# Fitting an antibody to an XRE-family helix-turn-helix domain

How can an antibody cover exposed aromatic side chains while accommodating the acidic groups between them? This is the problem posed by the target, an XRE-family DNA-binding transcriptional regulator from Bacillota.

Target sequence: MRDWLKEIRRQRGYTQEKVAELSNIQRAYYTMIESGNRNPSVSAAKAIGSALGFDWTIFFENKRNETKQNTTSAS

Starting antibody Fv: VH: EVKLVESGGGLVQPGGSLRLACATSGFNFNDYFMSWVRQPPGKALEWLGFIIYHNGETTTEYSASVKGRFTISRDNSQSSLYLQMNTLRAEDSATYYCARGSRDDPLVFPYWGQGTLVTVSA VL: DIVMTQSPSSLAVSAGEKVTMNCKSSQSLLISSLNRNYLAWYQQKPGQSPKLLIYWASTRYSGVPDRFTGSGSGTDFALTISSVQAEDLAVYYCKQHYKGITFGGGTKLEIK

A model of the two together, with the target as the first chain:
């Protein structure tokens, strides 16, 4: 779960669908990114950061900086 | 030992072009964000842009002050970073630094080169 | 853009004294769910390149003496040097990277 991304989105008053629209990505893709189930491409990260007004490189901080989906999710 | 060395600075006329290089050693170049930062004489630091290599792709980001005029590139085989500066103006006169991101945060800069001076003057 | 304002612009103190310098941002640098402020401090000694002191507002970079302490959150930050030494003569810059990257104007520290 990327709680930091959810926090930023909610501060702007946007739904997940609105962020996906502004970022020109599918809503399901944004939902998986926010939940931590999928890492964004650099292109998606840049678009989301632009839409929400934060530096997209936050997606690329070390593991401590993300709400982890842990590597044991399995096989 | 991590080492960054800038080169290519000098005197150039307004409207001219210049290409700076940053030679790196002592770390895996492909694993880190690299930034360019400048400092006009006696003034504050100004970030210019960064470049990353991620999943076989290269991505750049630029400050508004240089977007469209400056281009950051990298040569992973030579562990080198470049700054192509076009349409130079007097306000581009500065010492230019390359800086390496940290492992914890790509926009935190623990390592800097010594800088190379660019003077834009008629 | 996020504007970074440092104060004072300069100060002079005697060796051994405590110094606090301030950095203010025009908008919050905090992501509460990470408990993280996107603020760093750099030291630049005369004729040298900047050196990282503090990141995430209060995390001391490896090898930085413990007399350097970063504090604050949100929009108001401080760098404190608990017992200033002669080698601390420098300009100190704060920098945000919550949105874009912006340095403050610097605080020049002189040792009497």
């Amino acid at each position: 779960m990327r709680d930091w991304l959810k926090e930023i989105r909610r501060q702007r008053g946007y739904t997940q669908e609105k962020v996906a629209e502004l970022s020109n990505i599918q809503r399901a893709y944004y939902t998986m990114i926010e939940s931590g189930n999928r890492n964004p491409s650099v292109s998606a990260a840049k678009a989301i950061g632009s839409a929400l007004g934060f530096d997209w490189t936050i997606f690329f901080e070390n593991k401590r900086n993300e709400t982890k989906q842990n590597t044991t999710s399995a096989s | 030992e991590v080492k960054l060395v800038e080169s290519g600075g000098g005197l150039v006329q307004p409207g001219g072009s210049l290409r700076l290089a940053c030679a790196t050693s002592g770390f895996n170049f492909n694993d880190y964000f690299m930034s360019w930062v400048r400092q006009p004489p006696g003034k504050a630091l100004e970030w210019l842009g960064f470049i990353i290599y991620h999943n076989g792709e290269t991505t750049t980001e630029y400050s508004a002050s240089v977007k469209g005029r400056f281009t950051i590139s990298r040569d992973n085989s030579q562990s080198s970073l470049y700054l192509q500066m076009n349409t130079l103006r007097a306000e581009d006169s500065a010492t230019y630094y390359c800086a390496r991101g940290s492992r914890d945060d790509p926009l935190v800069f623990p390592y800097w080169g010594q800088g190379t001076l660019v003077t834009v003057s008629a | 853009d996020i504007v970074m304002t440092q104060s004072p612009s300069s100060l002079a103190v005697s060796a051994g004294e405590k110094v606090t310098m301030n950095c203010k941002s025009s908008q919050s640098l905090l992501i509460s769910s990470l408990n993280r402020n996107y603020l760093a401090w750099y030291q630049q000694k005369p004729g040298q390149s900047p050196k990282l002191l503090i990141y995430w507002a209060s995390t001391r970079y490896s090898g930085v003496p413990d007399r350097f302490t970063g504090s604050g959150s949100g929009t108001d930050f401080a760098l404190t040097i608990s017992s200033v030494q002669a080698e601390d003569l420098a300009v100190y810059y704060c920098k945000q990277h919550y949105k874009g990257i912006t340095f403050g104007g610097g605080t020049k520290l002189e040792i009497k």

Numbering is sequential along each chain, not by an antibody scheme. All structures and binding outcomes here are computed, not measured.

Initially, the heavy chain meets target W56, T57 and F60, while the light chain reaches target W4, E7 and F54. Both approach target E61. Each variant is compared with the parent, the best design so far.

## 1. Heavy-chain I52F

Problem: Is I52F predicted to be a gain-of-affinity substitution?

Solution: Yes, predicted affinity improves. In CDR-H2, isoleucine touches target W56, whereas phenylalanine also reaches F60, probably covering this aromatic patch more fully. Although heavy-chain T60 loses its backbone hydrogen bond to target K46, this variant becomes the parent.

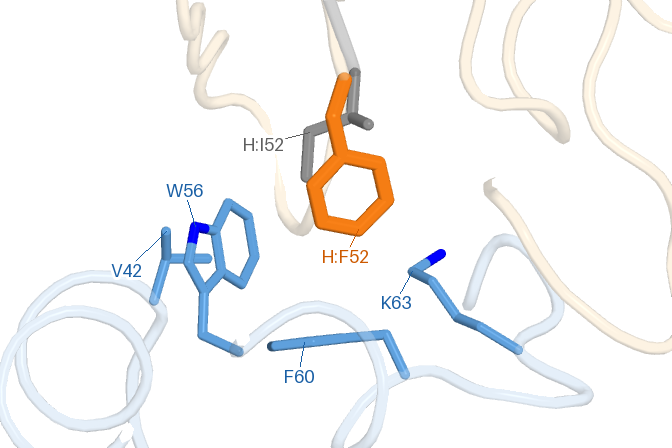
Heavy-chain I52F near target W56 and F60, with the old side chain gray, the new one orange and target residues blue. Throughout, dashed lines are the polar contacts of just the one model drawn; the text goes by what most predictions agree on, which may be fewer bonds.

## 2. Heavy-chain F52M and light-chain I31K

Problem: Does F52M+I31K confer improved recognition in the model?

Solution: No, predicted recognition worsens. Methionine keeps target W56 and F60 and adds V42, but lysine gives up isoleucine's contacts with W4 and I8, and the pose shifts. A charge may suit that nonpolar patch poorly, though neither mutation is tested alone.

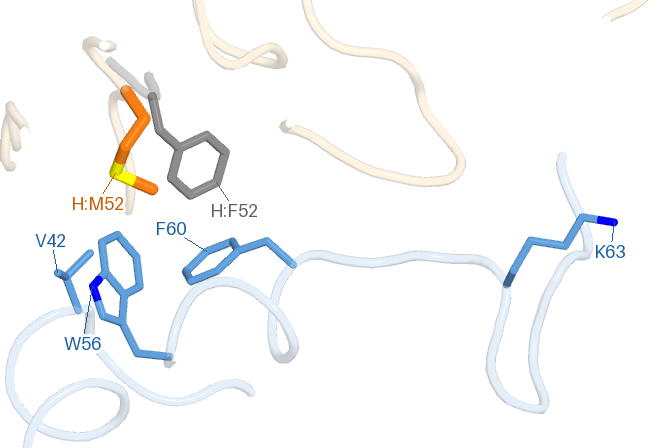
Heavy-chain F52M near target V42, W56 and F60.

## 3. Heavy-chain N30S

Problem: How would N30S change the modelled interaction?

Solution: It likely wouldn't change it. Neither side chain makes lasting contact with the target from this CDR-H1 position, and the parent stays.

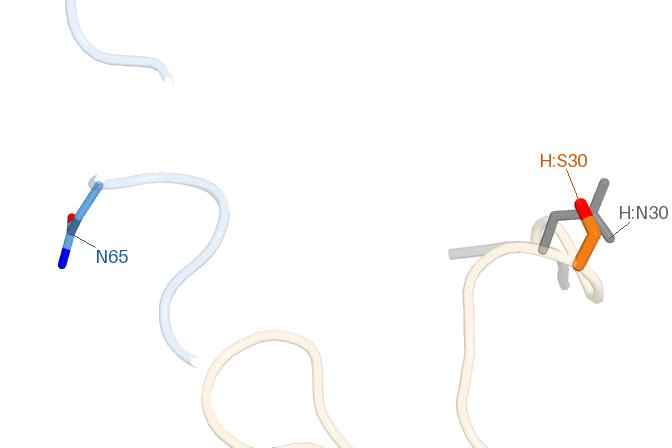
Heavy-chain N30S with target N65.

## 4. Heavy-chain P106H and light-chain K99Y

Problem: After P106H+K99Y, how well is the antibody expected to bind?

Solution: Probably far better than before. In CDR-H3, histidine keeps target T57 and trades E61 for F60, hydrogen-bonding to its backbone. In CDR-L3, tyrosine extends lysine's contact with target G53 to F54, plausibly a better match for that ring. Both mutations carry forward.

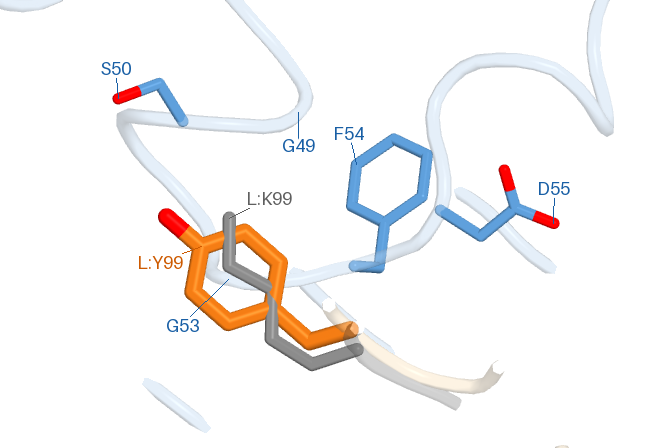
Light-chain K99Y near target G53 and F54.

## 5. Heavy-chain F50W+D105G and light-chain L34Y+H97F

Problem: Does this combination raise predicted affinity?

Solution: No, it sharply reduces it. Tryptophan keeps target W56 but loses T57. Glycine removes a charge near target D55 and E61, tyrosine adds a hydrogen bond to W4, and position 97 still only grazes D55. These contacts do not explain so large a drop.

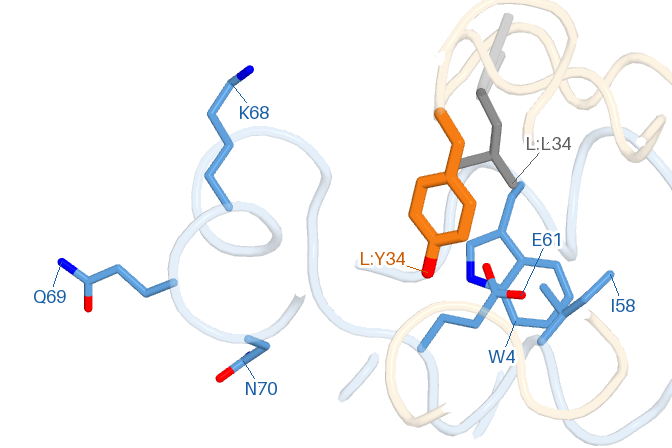
Light-chain L34Y near target W4, I58 and E61.

## 6. Heavy-chain H106P

Problem: Does reverting to proline improve predicted recognition?

Solution: No, it worsens. Proline regains target E61 but loses F60 and the backbone hydrogen bond, which it cannot donate. This isolates a benefit of histidine in the current parent, so histidine stays.

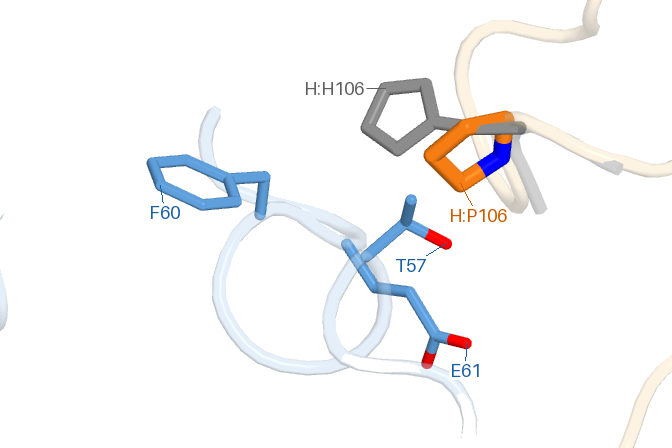
Heavy-chain H106P near target T57, F60 and E61.

## 7. Heavy-chain L107I

Problem: How would L107I alter the computed interaction?

Solution: It would likely leave it as it is. Isoleucine rests against target T57, which leucine only brushes, but this similar side chain brings no clear gain and is not kept.

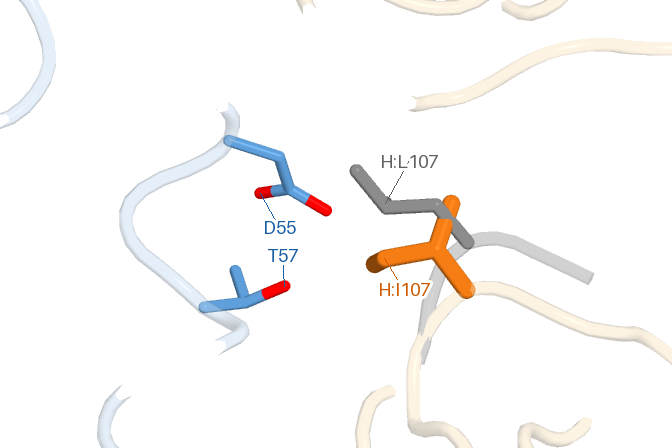
Heavy-chain L107I near target D55 and T57.

## 8. Heavy-chain F33M+H106F and light-chain L34S+Y99G

Problem: With these mutations, how well is the antibody predicted to bind?

Solution: Far less well than before. Methionine retains target T57, but phenylalanine at 106 loses T57 and the hydrogen bond to F60. Serine leaves target W4, and glycine scarcely reaches G53 and F54. The losses may add up across both chains.

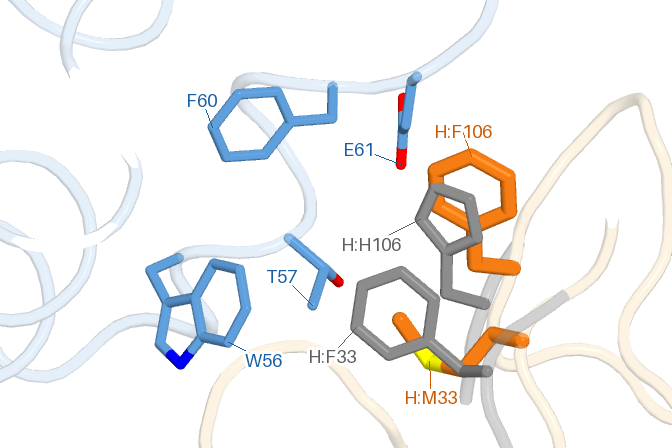
Heavy-chain H106F and F33M near target W56, T57 and F60.

## 9. Light-chain R36I

Problem: Is R36I expected to increase affinity?

Solution: No, predicted affinity is essentially unchanged. Isoleucine gives up the salt bridge to target E61 and forms no steady replacement contact, suggesting that this charge pair adds little. The parent keeps arginine.

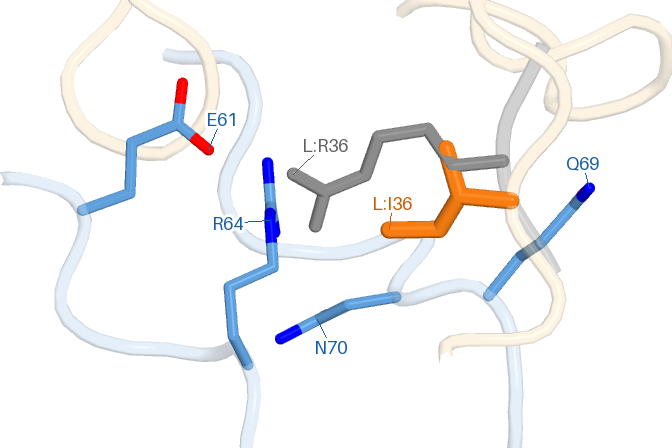
Light-chain R36I near target E61 and R64.

## 10. Heavy-chain F33I+T59I and light-chain L34V+Y98N

Problem: Does this set improve modelled recognition?

Solution: No, it becomes much worse. In the parent, these positions contact target T57, the V42/K46/W56 patch, W4 and F54/D55, respectively. Removing aromatic rings may matter, but the variant has no reliable pose from which to judge.

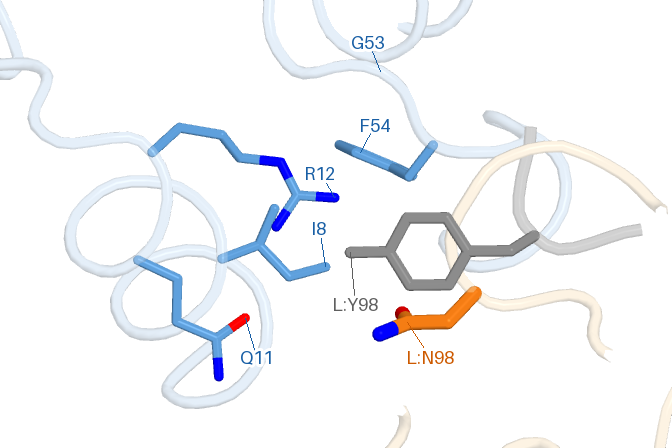
Light-chain Y98N with target I8, G53 and F54.

## 11. Heavy-chain F50L+D105L+H106P and light-chain I101V

Problem: How would these mutations change the predicted interaction?

Solution: They would strengthen it. Leucine at 105 lies against target E61, where aspartate placed a like charge. Leucine at 50 keeps target W56 but releases T57, while heavy-chain F33 gains W56 and F60. Proline again trades target F60 for E61, and position 101 stays out of contact.

Charge relief and repacking may outweigh the loss of histidine, but no mutation can be credited individually. All four enter the parent.

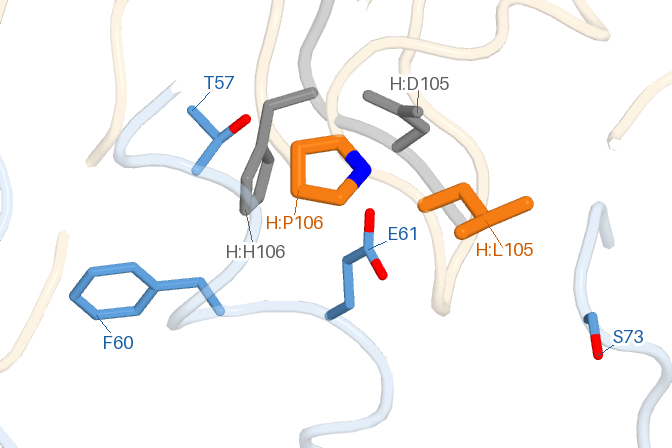
Heavy-chain H106P and D105L near target T57, F60 and E61.

## 12. Light-chain L30K+G100A

Problem: After L30K+G100A, what binding is expected?

Solution: About the same as before. Position 30 stays clear of the target, and alanine preserves glycine's hydrogen bond to target D55, which uses the antibody backbone. Neither mutation is kept.

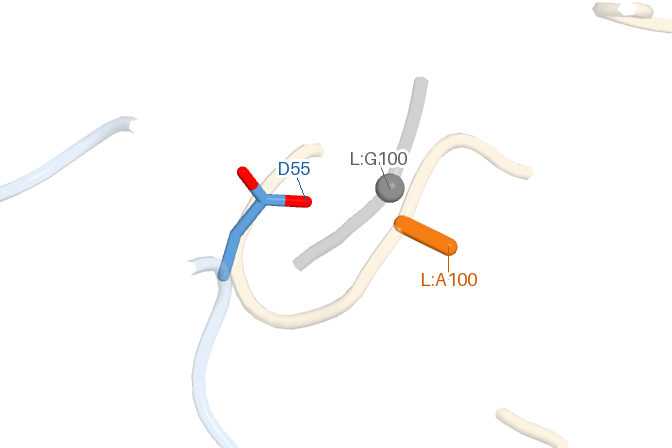
Light-chain G100A near target D55.

## 13. Heavy-chain T59V+S102R+P110T and light-chain S33T

Problem: Is this combination predicted to gain affinity?

Solution: No, predicted affinity holds level. Valine keeps target V42 and W56, and threonine at 33 preserves serine's hydrogen bonds to W4 and E7. Arginine loses target A74 and, like threonine at 110, only skims the target's tail. The parent stays.

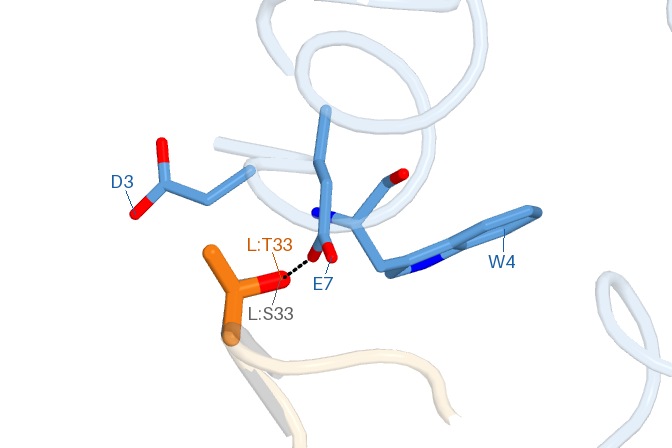
Light-chain S33T near target D3, W4 and E7.

## 14. Light-chain L34K

Problem: Does L34K confer better predicted recognition?

Solution: No; it is about the same. Lysine maintains contact with target W4 and adds a salt bridge to E61, whose benefit may be offset by the cost of shedding water. Leucine stays.

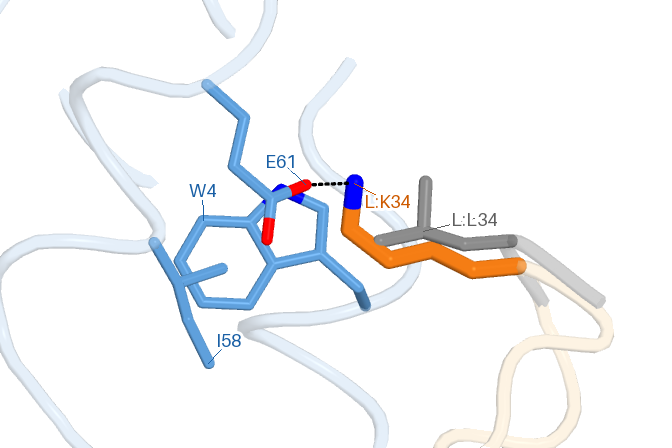
Light-chain L34K near target W4 and E61.

## 15. Light-chain Y98S+G100H

Problem: How would Y98S+G100H affect the modelled interaction?

Solution: It would weaken it. Both positions retain their backbone hydrogen bonds to target D55, but serine loses tyrosine's contact with F54. The missing ring is a plausible cause, although histidine's bulk could contribute.

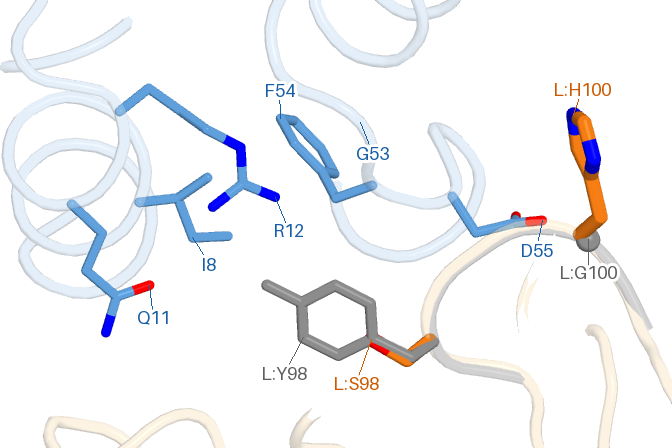
Light-chain Y98S and G100H near target F54 and D55.

## 16. Heavy-chain L50F+R103S and light-chain Y38F+Y61F

Problem: After these mutations, how well should the antibody bind?

Solution: It is predicted to bind far less well. Phenylalanine at 50 regains target T57, but heavy-chain F52 loses W56. Serine loses the backbone pairing with target S75. Removing the tyrosine hydroxyls costs position 38 its hydrogen bond to target E61, and position 61 leaves A74. No single loss can be blamed.

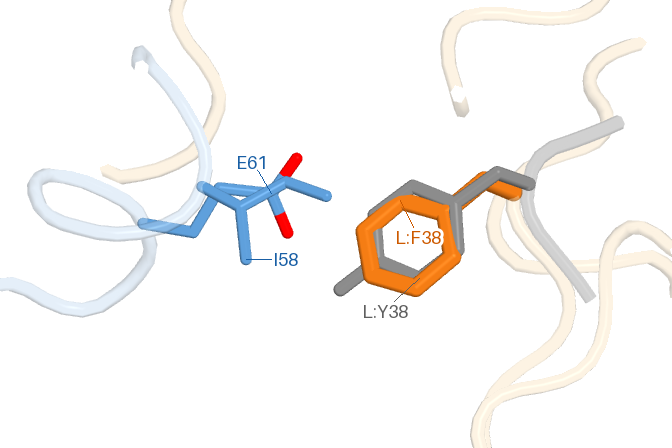
Light-chain Y38F near target I58 and E61.

## 17. Light-chain L34A

Problem: Is L34A a predicted gain-of-affinity substitution?

Solution: No, predicted affinity is about unchanged. Alanine loses contact with target W4, while light-chain S32 gains a hydrogen bond to E7. Leucine appears dispensable, but remains in the parent.

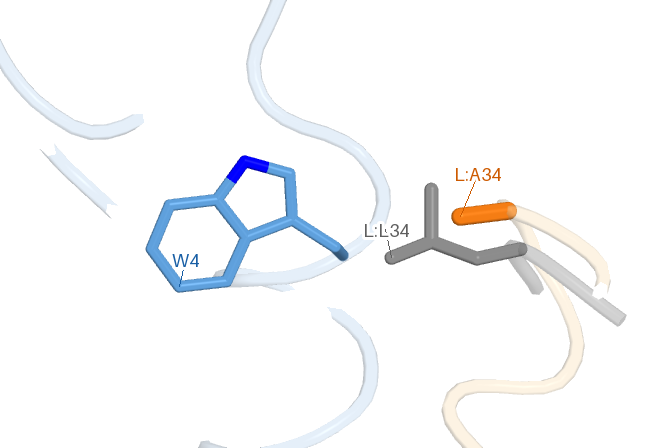
Light-chain L34A near target W4.

## What this target wants

The best design is variant 11, predicted to bind far better than the start, with a confidently modelled interface. It carries heavy-chain F50L+I52F+D105L and light-chain K99Y+I101V.

Final sequence: VH: EVKLVESGGGLVQPGGSLRLACATSGFNFNDYFMSWVRQPPGKALEWLGLIFYHNGETTTEYSASVKGRFTISRDNSQSSLYLQMNTLRAEDSATYYCARGSRDLPLVFPYWGQGTLVTVSA VL: DIVMTQSPSSLAVSAGEKVTMNCKSSQSLLISSLNRNYLAWYQQKPGQSPKLLIYWASTRYSGVPDRFTGSGSGTDFALTISSVQAEDLAVYYCKQHYYGVTFGGGTKLEIK

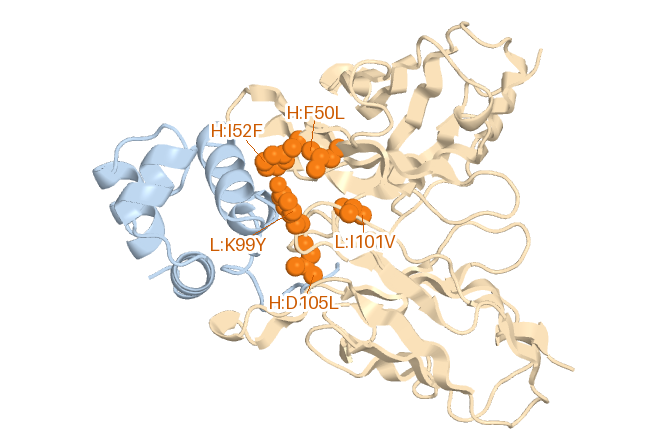
The final complex, with the target pale blue, the antibody pale orange and side chains that differ from the start as orange spheres.

The predictions favor nonpolar cover over target W56, T57 and F60, supplied by heavy-chain F33, L50 and F52, with the ring at 52 the clearest individual gain. They also favor designs with light-chain Y98 and Y99 against target F54 and I31 against W4 and I8, though that evidence comes from combined mutations.

Near target E61, the favored design has uncharged heavy-chain L105 and hydrogen-bonding light-chain Y38, while salt bridges offer no clear advantage. Heavy-chain 106 depends on context: histidine beats proline in a direct comparison, yet proline serves in the best combination. Light-chain 33 holds target E7 with a small hydroxyl side chain, and the CDR-L3 backbone holds D55.

Heavy-chain 30 and light-chain 34 and 36 tolerate the single mutations tried. The predictions caution against stripping rings from the aromatic patches, putting a charge at light-chain 31, or changing several well-fitted contacts at once.